# Reading the interface between a minibinder and a cupin protein

The target is a cupin domain-containing protein from Bacteroidota, possibly a single domain of it, and the binder is a helical miniprotein of 78 residues. All structures and effects described here are predictions, with no binding measurements behind them.

Target sequence: MSAVFLLGFLAAMGFKEKANPEKHIAISDFPKNMVINHLDDWGGMSVAVNEMPAGTDLGPLLEGLKNNSCQVPHWGYIIKGSLKMIYDEDGEVILNEGDLFYMPPGHSAVVLDDLKLLDFSPEKGMKQVVEHIEKKVAEMNQN

Starting binder sequence: SEEEEKEKEVEEILEIVKKYFKKMNLKVSEKNLRKMAENLYELRDDEDKAYTYARWYVWGVIQKGGSKDFTLPLSAVQ

This is the structural model for those sequences.
């Protein structure tokens, strides 16, 4: 097994810090992490290429936020799979592969089919949401 | 031998995943983490599949609250 594989896997498991690219990066070269895979503050935005398996319910991870939902707007594109959006006041919408999307503040989600998406959001708001999710992951698995 | 090299490489992967699960406070039995490491070894020549497998294993554990019985088959990424 090559040292390249082990180094890449170590970085994906969050043991190596990487600087943001200047102006562009191929999706195939995007830094890999295990829970939230994003670039912090890339031009004032949090930029994510995230994957989540079918059945993932974000609701429990958003508990404690206003309305138990994400209050940060997101824009993006569904590369693969499908996602059920649950909006605070506007019911549910299914996003499918190939859809462009705008998620206004006040949303949660359930993954319907193994998902890959591009996701752009304001860094300042998103940093707090990411920290909240990471705290919830640690708290939910304390038993 | 080939078997001894595989065992060494599986142990290296296992140490990486054990450290990650400890860092994230995700509770999974060592037996099941070893199975995870063995499956990652089988995927070692396809880094994209190995990454997806590891990510889906982590999300599976998150959704099940650290069940000692959680496993993820290789077919999940094939």
């Amino acid at each position: 097994m090559s040292a390249v594989f082990l180094l890449g896997f170590l970085a994906a498991m969050g043991f190596k810090e990487k600087a943001n690219p200047e102006k562009h990066i191929a999706i195939s070269d995007f830094p890999k992490n295990m829970v939230i895979n994003h670039l912090d503050d890339w031009g004032g935005m949090s930029v994510a290429v995230n994957e989540m398996p079918a059945g993932t319910d974000l609701g429990p991870l958003l508990e404690g936020l206003k309305n138990n939902s994400c209050q940060v707007p997101h824009w993006g594109y569904i590369i693969k799979g499908s996602l059920k959006m649950i909006y605070d006041e506007d019911g549910e919408v299914i996003l499918n592969e190939g859809d462009l999307f705008y998620m206004p503040p006040g949303h949660s989600a359930v993954v319907l089919d193994d998902l890959k998406l591009l996701d752009f959001s304001p860094e300042k708001g998103m940093k707090q949401v990411v920290e909240h999710i990471e705290k919830k992951v640690a708290e939910m698995n304390q038993n | 031998s080939e078997e001894e090299e595989k065992e060494k490489e599986v142990e290296e992967i296992l140490e990486i995943v054990k450290k990650y699960f400890k860092k994230m406070n995700l509770k999974v039995s060592e037996k099941n983490l070893r199975k995870m490491a063995e499956n990652l070894y089988e995927l070692r020549d396809d880094e994209d599949k190995a990454y997806t497998y590891a990510r889906w294993y982590v999300w599976g554990v998150i959704q099940k609250g650290g069940s000692k019985d959680f496993t993820l088959p290789l077919s999940a990424v094939q």

The starting design engages the target mainly through two helices. Helix 1 lays I13, I16, V17 and Y20 against the target's hydrophobic N-terminal stretch. Helix 3 runs across target residues K32 to V35 and E51 to L61, with W59 in a largely nonpolar patch and R55 and Q63 supplying hydrogen bonds. In the loop after helix 1, binder N25 reaches target A138.

Each mutant carries one substitution in the binder and is compared with the working design, the best sequence up to that point.

## 1. Q63→N

According to the prediction, Q63→N makes the binder better at holding the target. In helix 3, the glutamine rests against target T56 and hydrogen-bonds to the backbone of target D57. Asparagine, one methylene shorter, keeps the T56 contact and moves its hydrogen bond to that threonine. The shorter amide may suit this nearby partner, although contacts also shift around binder Y51. N63 enters the working design.

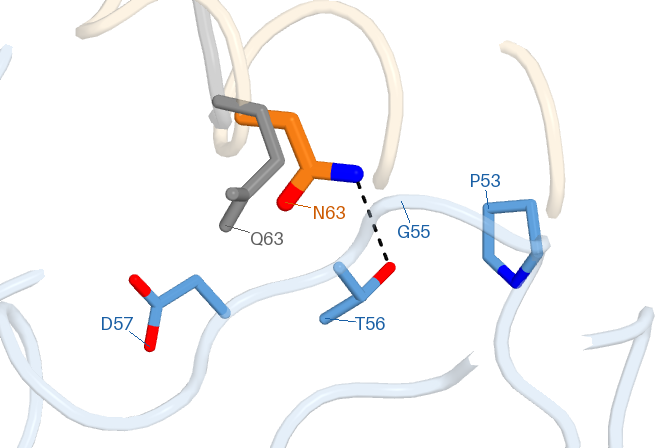
Q63→N beside target T56 and D57, with the old side chain gray, the new one orange and target residues blue. Only one of the repeated predictions is pictured each time, with dashes for its possible hydrogen bonds; only those that persist from model to model count as bonds in the text.

## 2. E9→M

The computed outcome of E9→M for engagement of the target is no change. The helix 1 glutamate touches target M1, whereas methionine meets target A3 and L7. Binder I16 and V17 meanwhile lose contact with target F9, so hydrophobic contact seems to be redistributed without net gain. E9 stays.

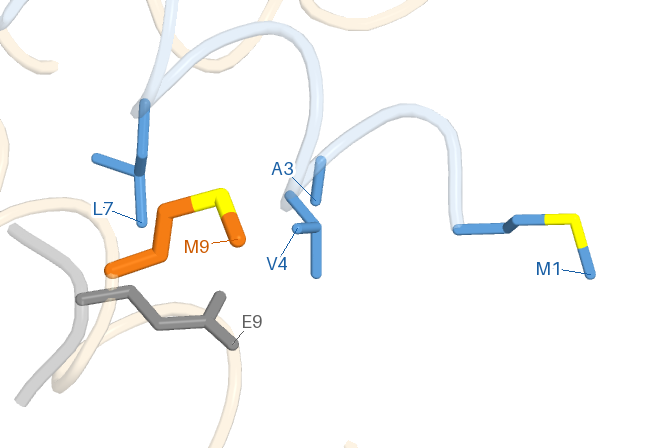
E9→M near target M1, A3 and L7.

## 3. R55→N

Following R55→N, the modelled complex shows improved binding. The helix 3 arginine forms a salt bridge with target E51 and hydrogen-bonds to the backbone of target K32 and N33. Asparagine instead bonds to the backbone of target V35 and E51, while binder D48 gains a salt bridge with target K32. An amide can both donate and accept hydrogen bonds, and a compact one plausibly fits between these backbone segments well enough to outweigh arginine's lost charge pair. N55 is carried forward.

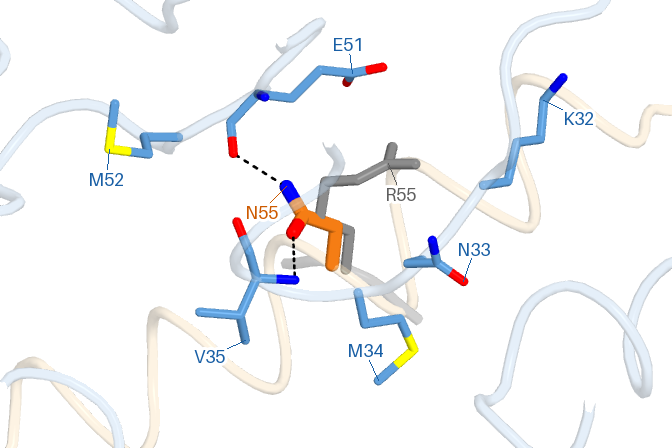
R55→N among target K32, N33, V35 and E51.

## 4. N25→F

N25→F is predicted to make the binder looser than the working design. This loop asparagine both touches target A138 and hydrogen-bonds to its backbone. Phenylalanine preserves the touch, but its ring cannot supply the bond, which probably accounts for the loss. N25 is retained.

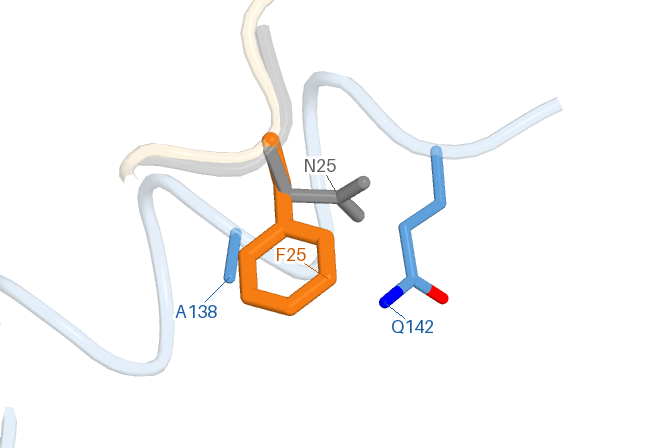
N25→F next to target A138 and Q142.

## 5. D48→A

From what the model says, D48→A likely has no effect on binding. Alanine removes the salt bridge between helix 3 and target K32 and makes no steady contact of its own. The charge pair apparently contributes little, as is common where water competes for both partners. The working design keeps D48.

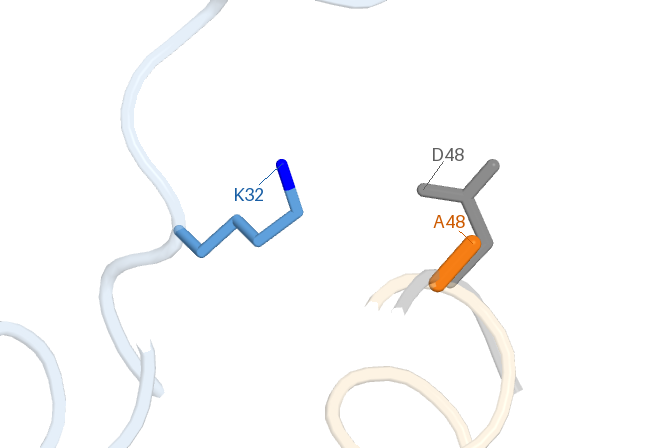
D48→A opposite target K32.

## 6. M24→Q

In the prediction, M24→Q leaves the binder no better or worse at holding the target. At the end of helix 1, methionine leans on target V35, while the more polar glutamine only grazes target V137 and A138. The methionine's contact therefore looks dispensable. The substitution is not adopted.

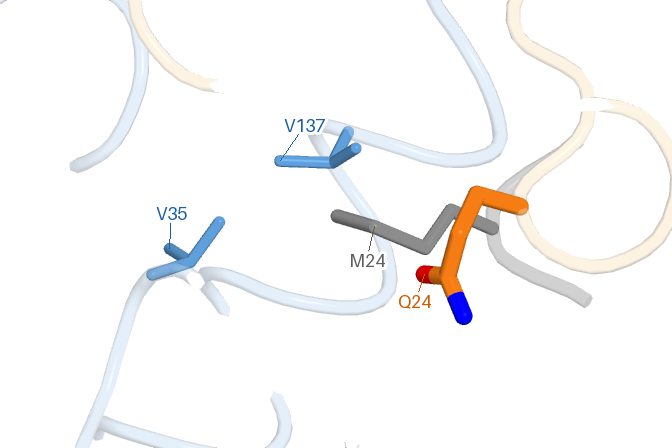
M24→Q near target V35 and V137.

## 7. E12→D

For engagement of the target, the predicted result of E12→D is no change. The helix 1 glutamate merely brushes target L6, and the shorter aspartate settles against target L7. Neither leucine offers an acid a polar partner, so there is probably little to gain or lose. E12 remains.

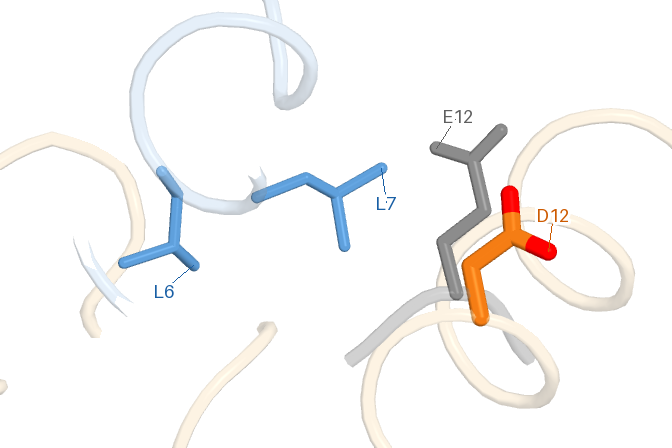
E12→D beside target L6 and L7.

## 8. V58→N

After V58→N, the computed complex shows impaired binding. The helix 3 valine nestles against target M34 and V35, whereas asparagine keeps only a faint contact with M34. A polar amide presumably pays to shed water here and finds no hydrogen bond in return. V58 is kept.

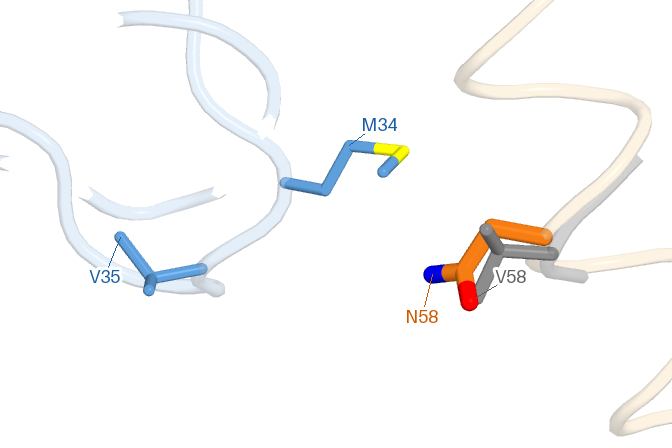
V58→N against target M34 and V35.

## 9. N25→L

Relative to the working design, N25→L is expected to give a looser binder. Leucine is close to asparagine in size and still contacts target A138, but the loop's hydrogen bond to that backbone disappears. As phenylalanine fares similarly, the missing polar group is a likelier cause than bulk alone. N25 stays.

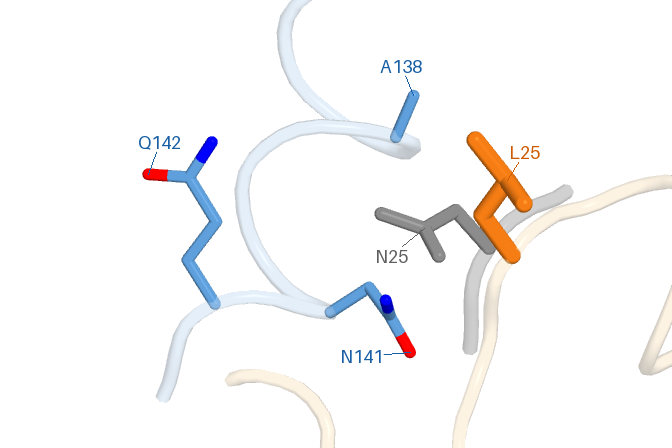
N25→L near target A138, N141 and Q142.

## 10. N25→D

The model suggests that N25→D diminishes binding. Aspartate has nearly the shape of asparagine, yet it loses the bond to target A138 and only skims that residue and target N141. A carboxylate cannot donate a hydrogen bond to a backbone carbonyl. All three replacements lack a side-chain donor, which suggests that this is what asparagine provides. N25 is again retained.

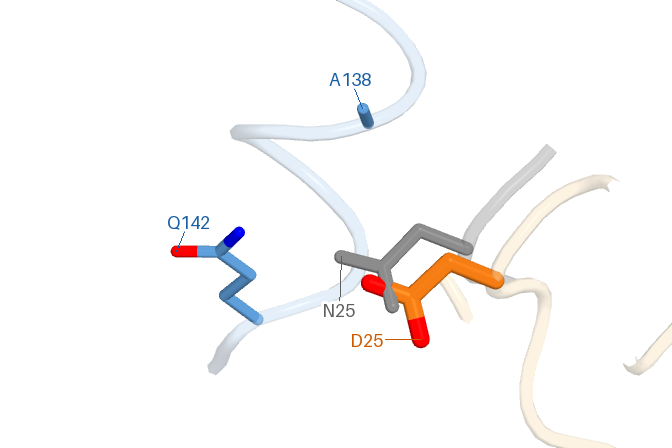
N25→D alongside target A138 and Q142.

## 11. E9→L

According to the prediction, E9→L neither strengthens nor weakens the binder's hold. In the current model, the glutamate hydrogen-bonds to target S2; leucine exchanges that for contact with target A3 and L7, the partners methionine found. This part of helix 1 seems to accept polar and nonpolar side chains equally. E9 is left in place.

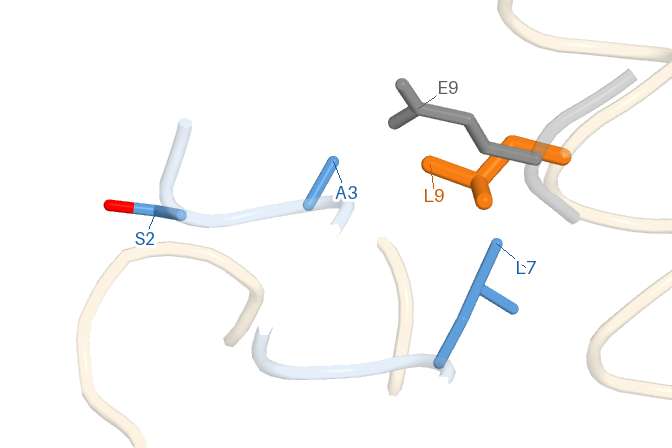
E9→L near target S2, A3 and L7.

## 12. W56→D

The predicted outcome of W56→D for engagement of the target is an improvement. The helix 3 tryptophan lies against target P53 and D114, and aspartate keeps only the proline contact. Removing a bulky ring may let the helix seat more comfortably, but the contacts do not explain the gain, and no new charge pair appears. D56 joins the working design.

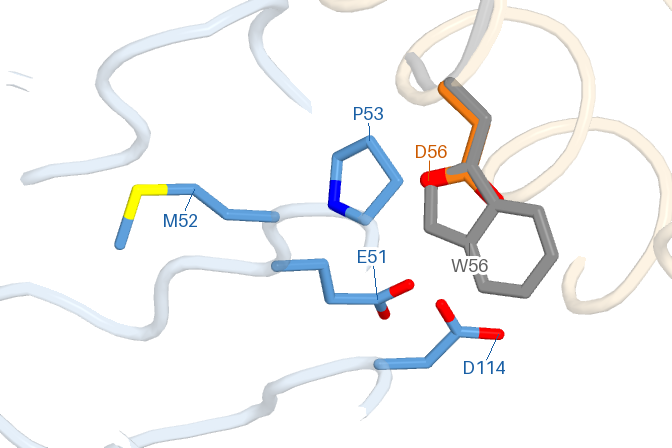
W56→D beside target E51, P53 and D114.

## 13. E12→Y

Following E12→Y, the modelled complex shows unchanged binding. Glutamate now has a glancing contact with target V4, and tyrosine has an equally light one with target L10. Even a large ring finds little to hold, consistent with this helix 1 position lying at the interface's edge. E12 stays.

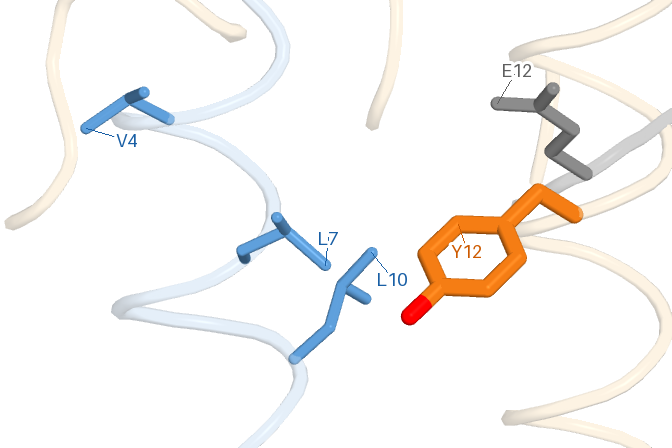
E12→Y near target V4, L7 and L10.

## 14. Y20→D

Y20→D is predicted to make the binder neither tighter nor looser than the working design. The helix 1 tyrosine contacts target M13 and M34, and aspartate contacts target A11 and M34. Binder K23 and M24 both pick up target A12, and M24 also reaches target M13, so neighbouring residues may compensate for the missing ring. Y20 is kept.

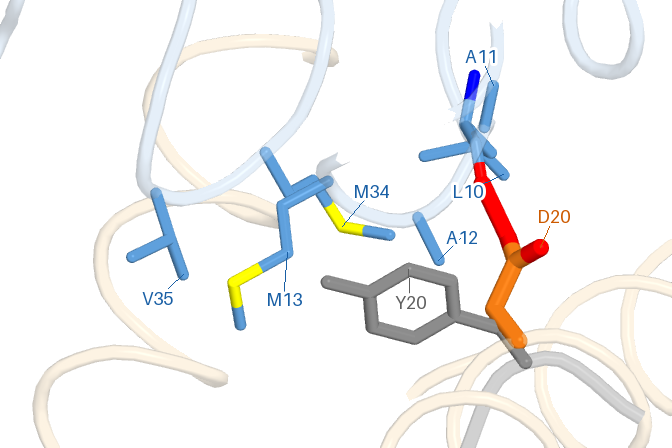
Y20→D among target A11, A12, M13 and M34.

## 15. N55→Q

From what the model says, N55→Q likely diminishes binding severely. Asparagine ties helix 3 to the backbone of target V35 and E51. Glutamine offers the same amide one methylene farther out, but the mutant has no reliably predicted binding arrangement, so its contacts cannot be read. Exact reach probably matters for these backbone bonds. Length alone is no explanation, since the still longer arginine was accommodated through other partners. N55 remains.

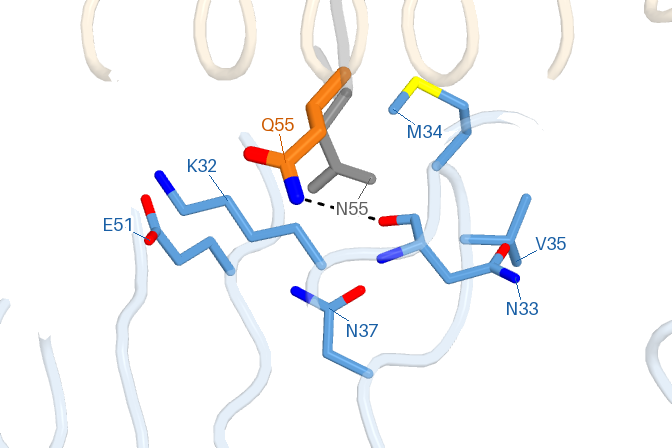
N55→Q near target M34, V35, N37 and E51.

## 16. I62→L

By the prediction, I62→L makes the binder worse at holding the target. The helix 3 isoleucine fits among target V35, L61, V137 and M140. Leucine, equal in size but branched one carbon farther out, loses target L61, and binder K27 loses target N141. The pocket appears to select for shape as well as hydrophobicity. I62 is retained.

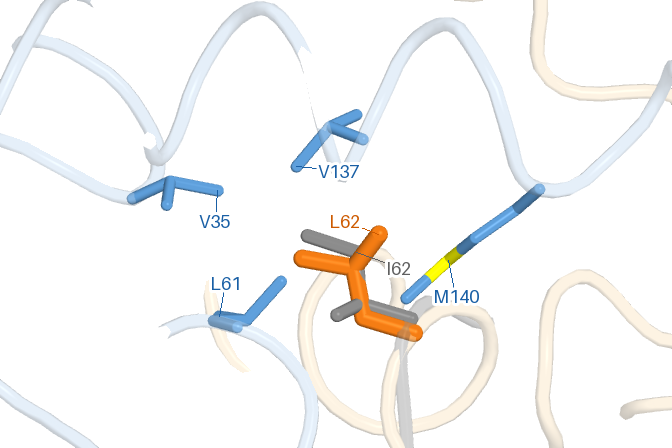
I62→L among target V35, L61, V137 and M140.

## 17. G65→I

The computed effect of G65→I on engagement of the target is a loss. In the loop after helix 3, glycine sits just within reach of target M140. Isoleucine makes fuller contact with that methionine, but binder I62 loses its own. The added side chain may displace a better contact, or strain a loop that needs glycine's flexibility. G65 stays.

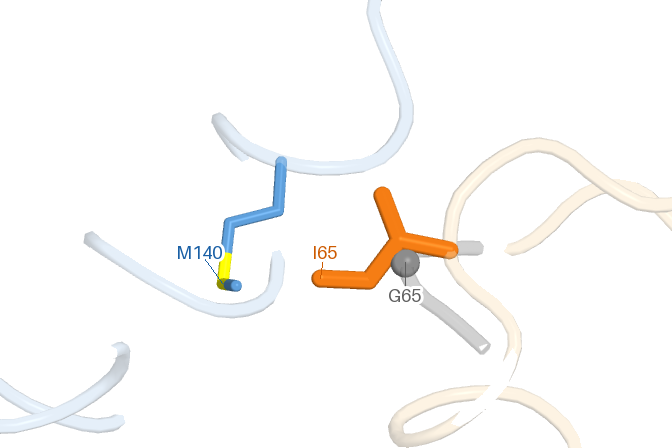
G65→I next to target M140.

## 18. I16→V

With I16→V, the predicted complex shows unchanged binding. The helix 1 isoleucine touches target V4, L10 and M13. Valine, smaller by one carbon, lets go of V4 and keeps the others, which apparently suffices. I16 remains in the working design.

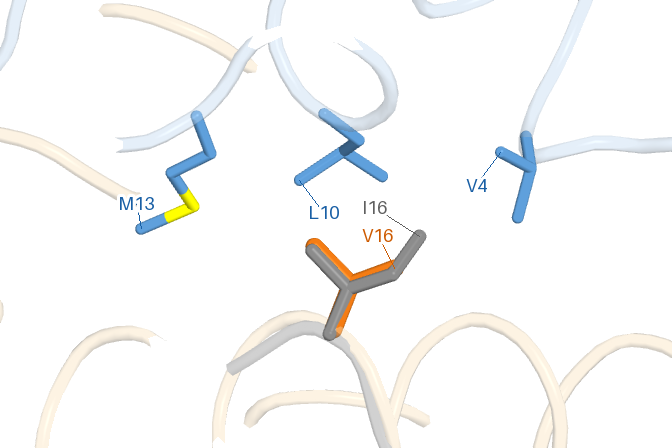
I16→V near target V4, L10 and M13.

## The final design

The best design overall combines Q63→N, R55→N and W56→D, all in helix 3. It is predicted to bind far better than the starting design, and its interface is modelled with confidence.

Final binder sequence: SEEEEKEKEVEEILEIVKKYFKKMNLKVSEKNLRKMAENLYELRDDEDKAYTYANDYVWGVINKGGSKDFTLPLSAVQ

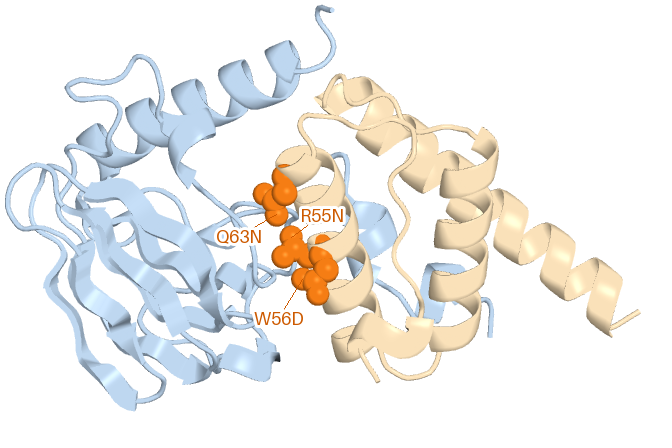
The whole final complex, with the target pale blue, the binder pale orange and the side chains that differ from the start as orange spheres.

## What this target wants from a binder

The predictions favor an interface carried by helix 3, with short polar side chains around a hydrophobic centre. Asparagine at binder position 55 reaches the backbone of target V35 and E51, and asparagine at 63 pairs with target T56. At 56, aspartate is preferred to tryptophan. The centre calls for a nonpolar residue such as valine at 58, against target V35, and isoleucine at 62, among target V35, L61, V137 and M140. Binder Y51 and W59 also make extensive contacts, though neither was varied.

In the binder's loops, the predictions favor asparagine at 25, as a likely donor to the backbone of target A138, and glycine at 65. Binder positions 9, 12, 16, 20, 24 and 48 tolerate the substitutions tried without benefiting from them.

The changes to avoid, on these predictions, are glutamine at 55 above all, then removing the donor at 25, placing a polar amide at 58, altering the branching at 62 and adding bulk at 65.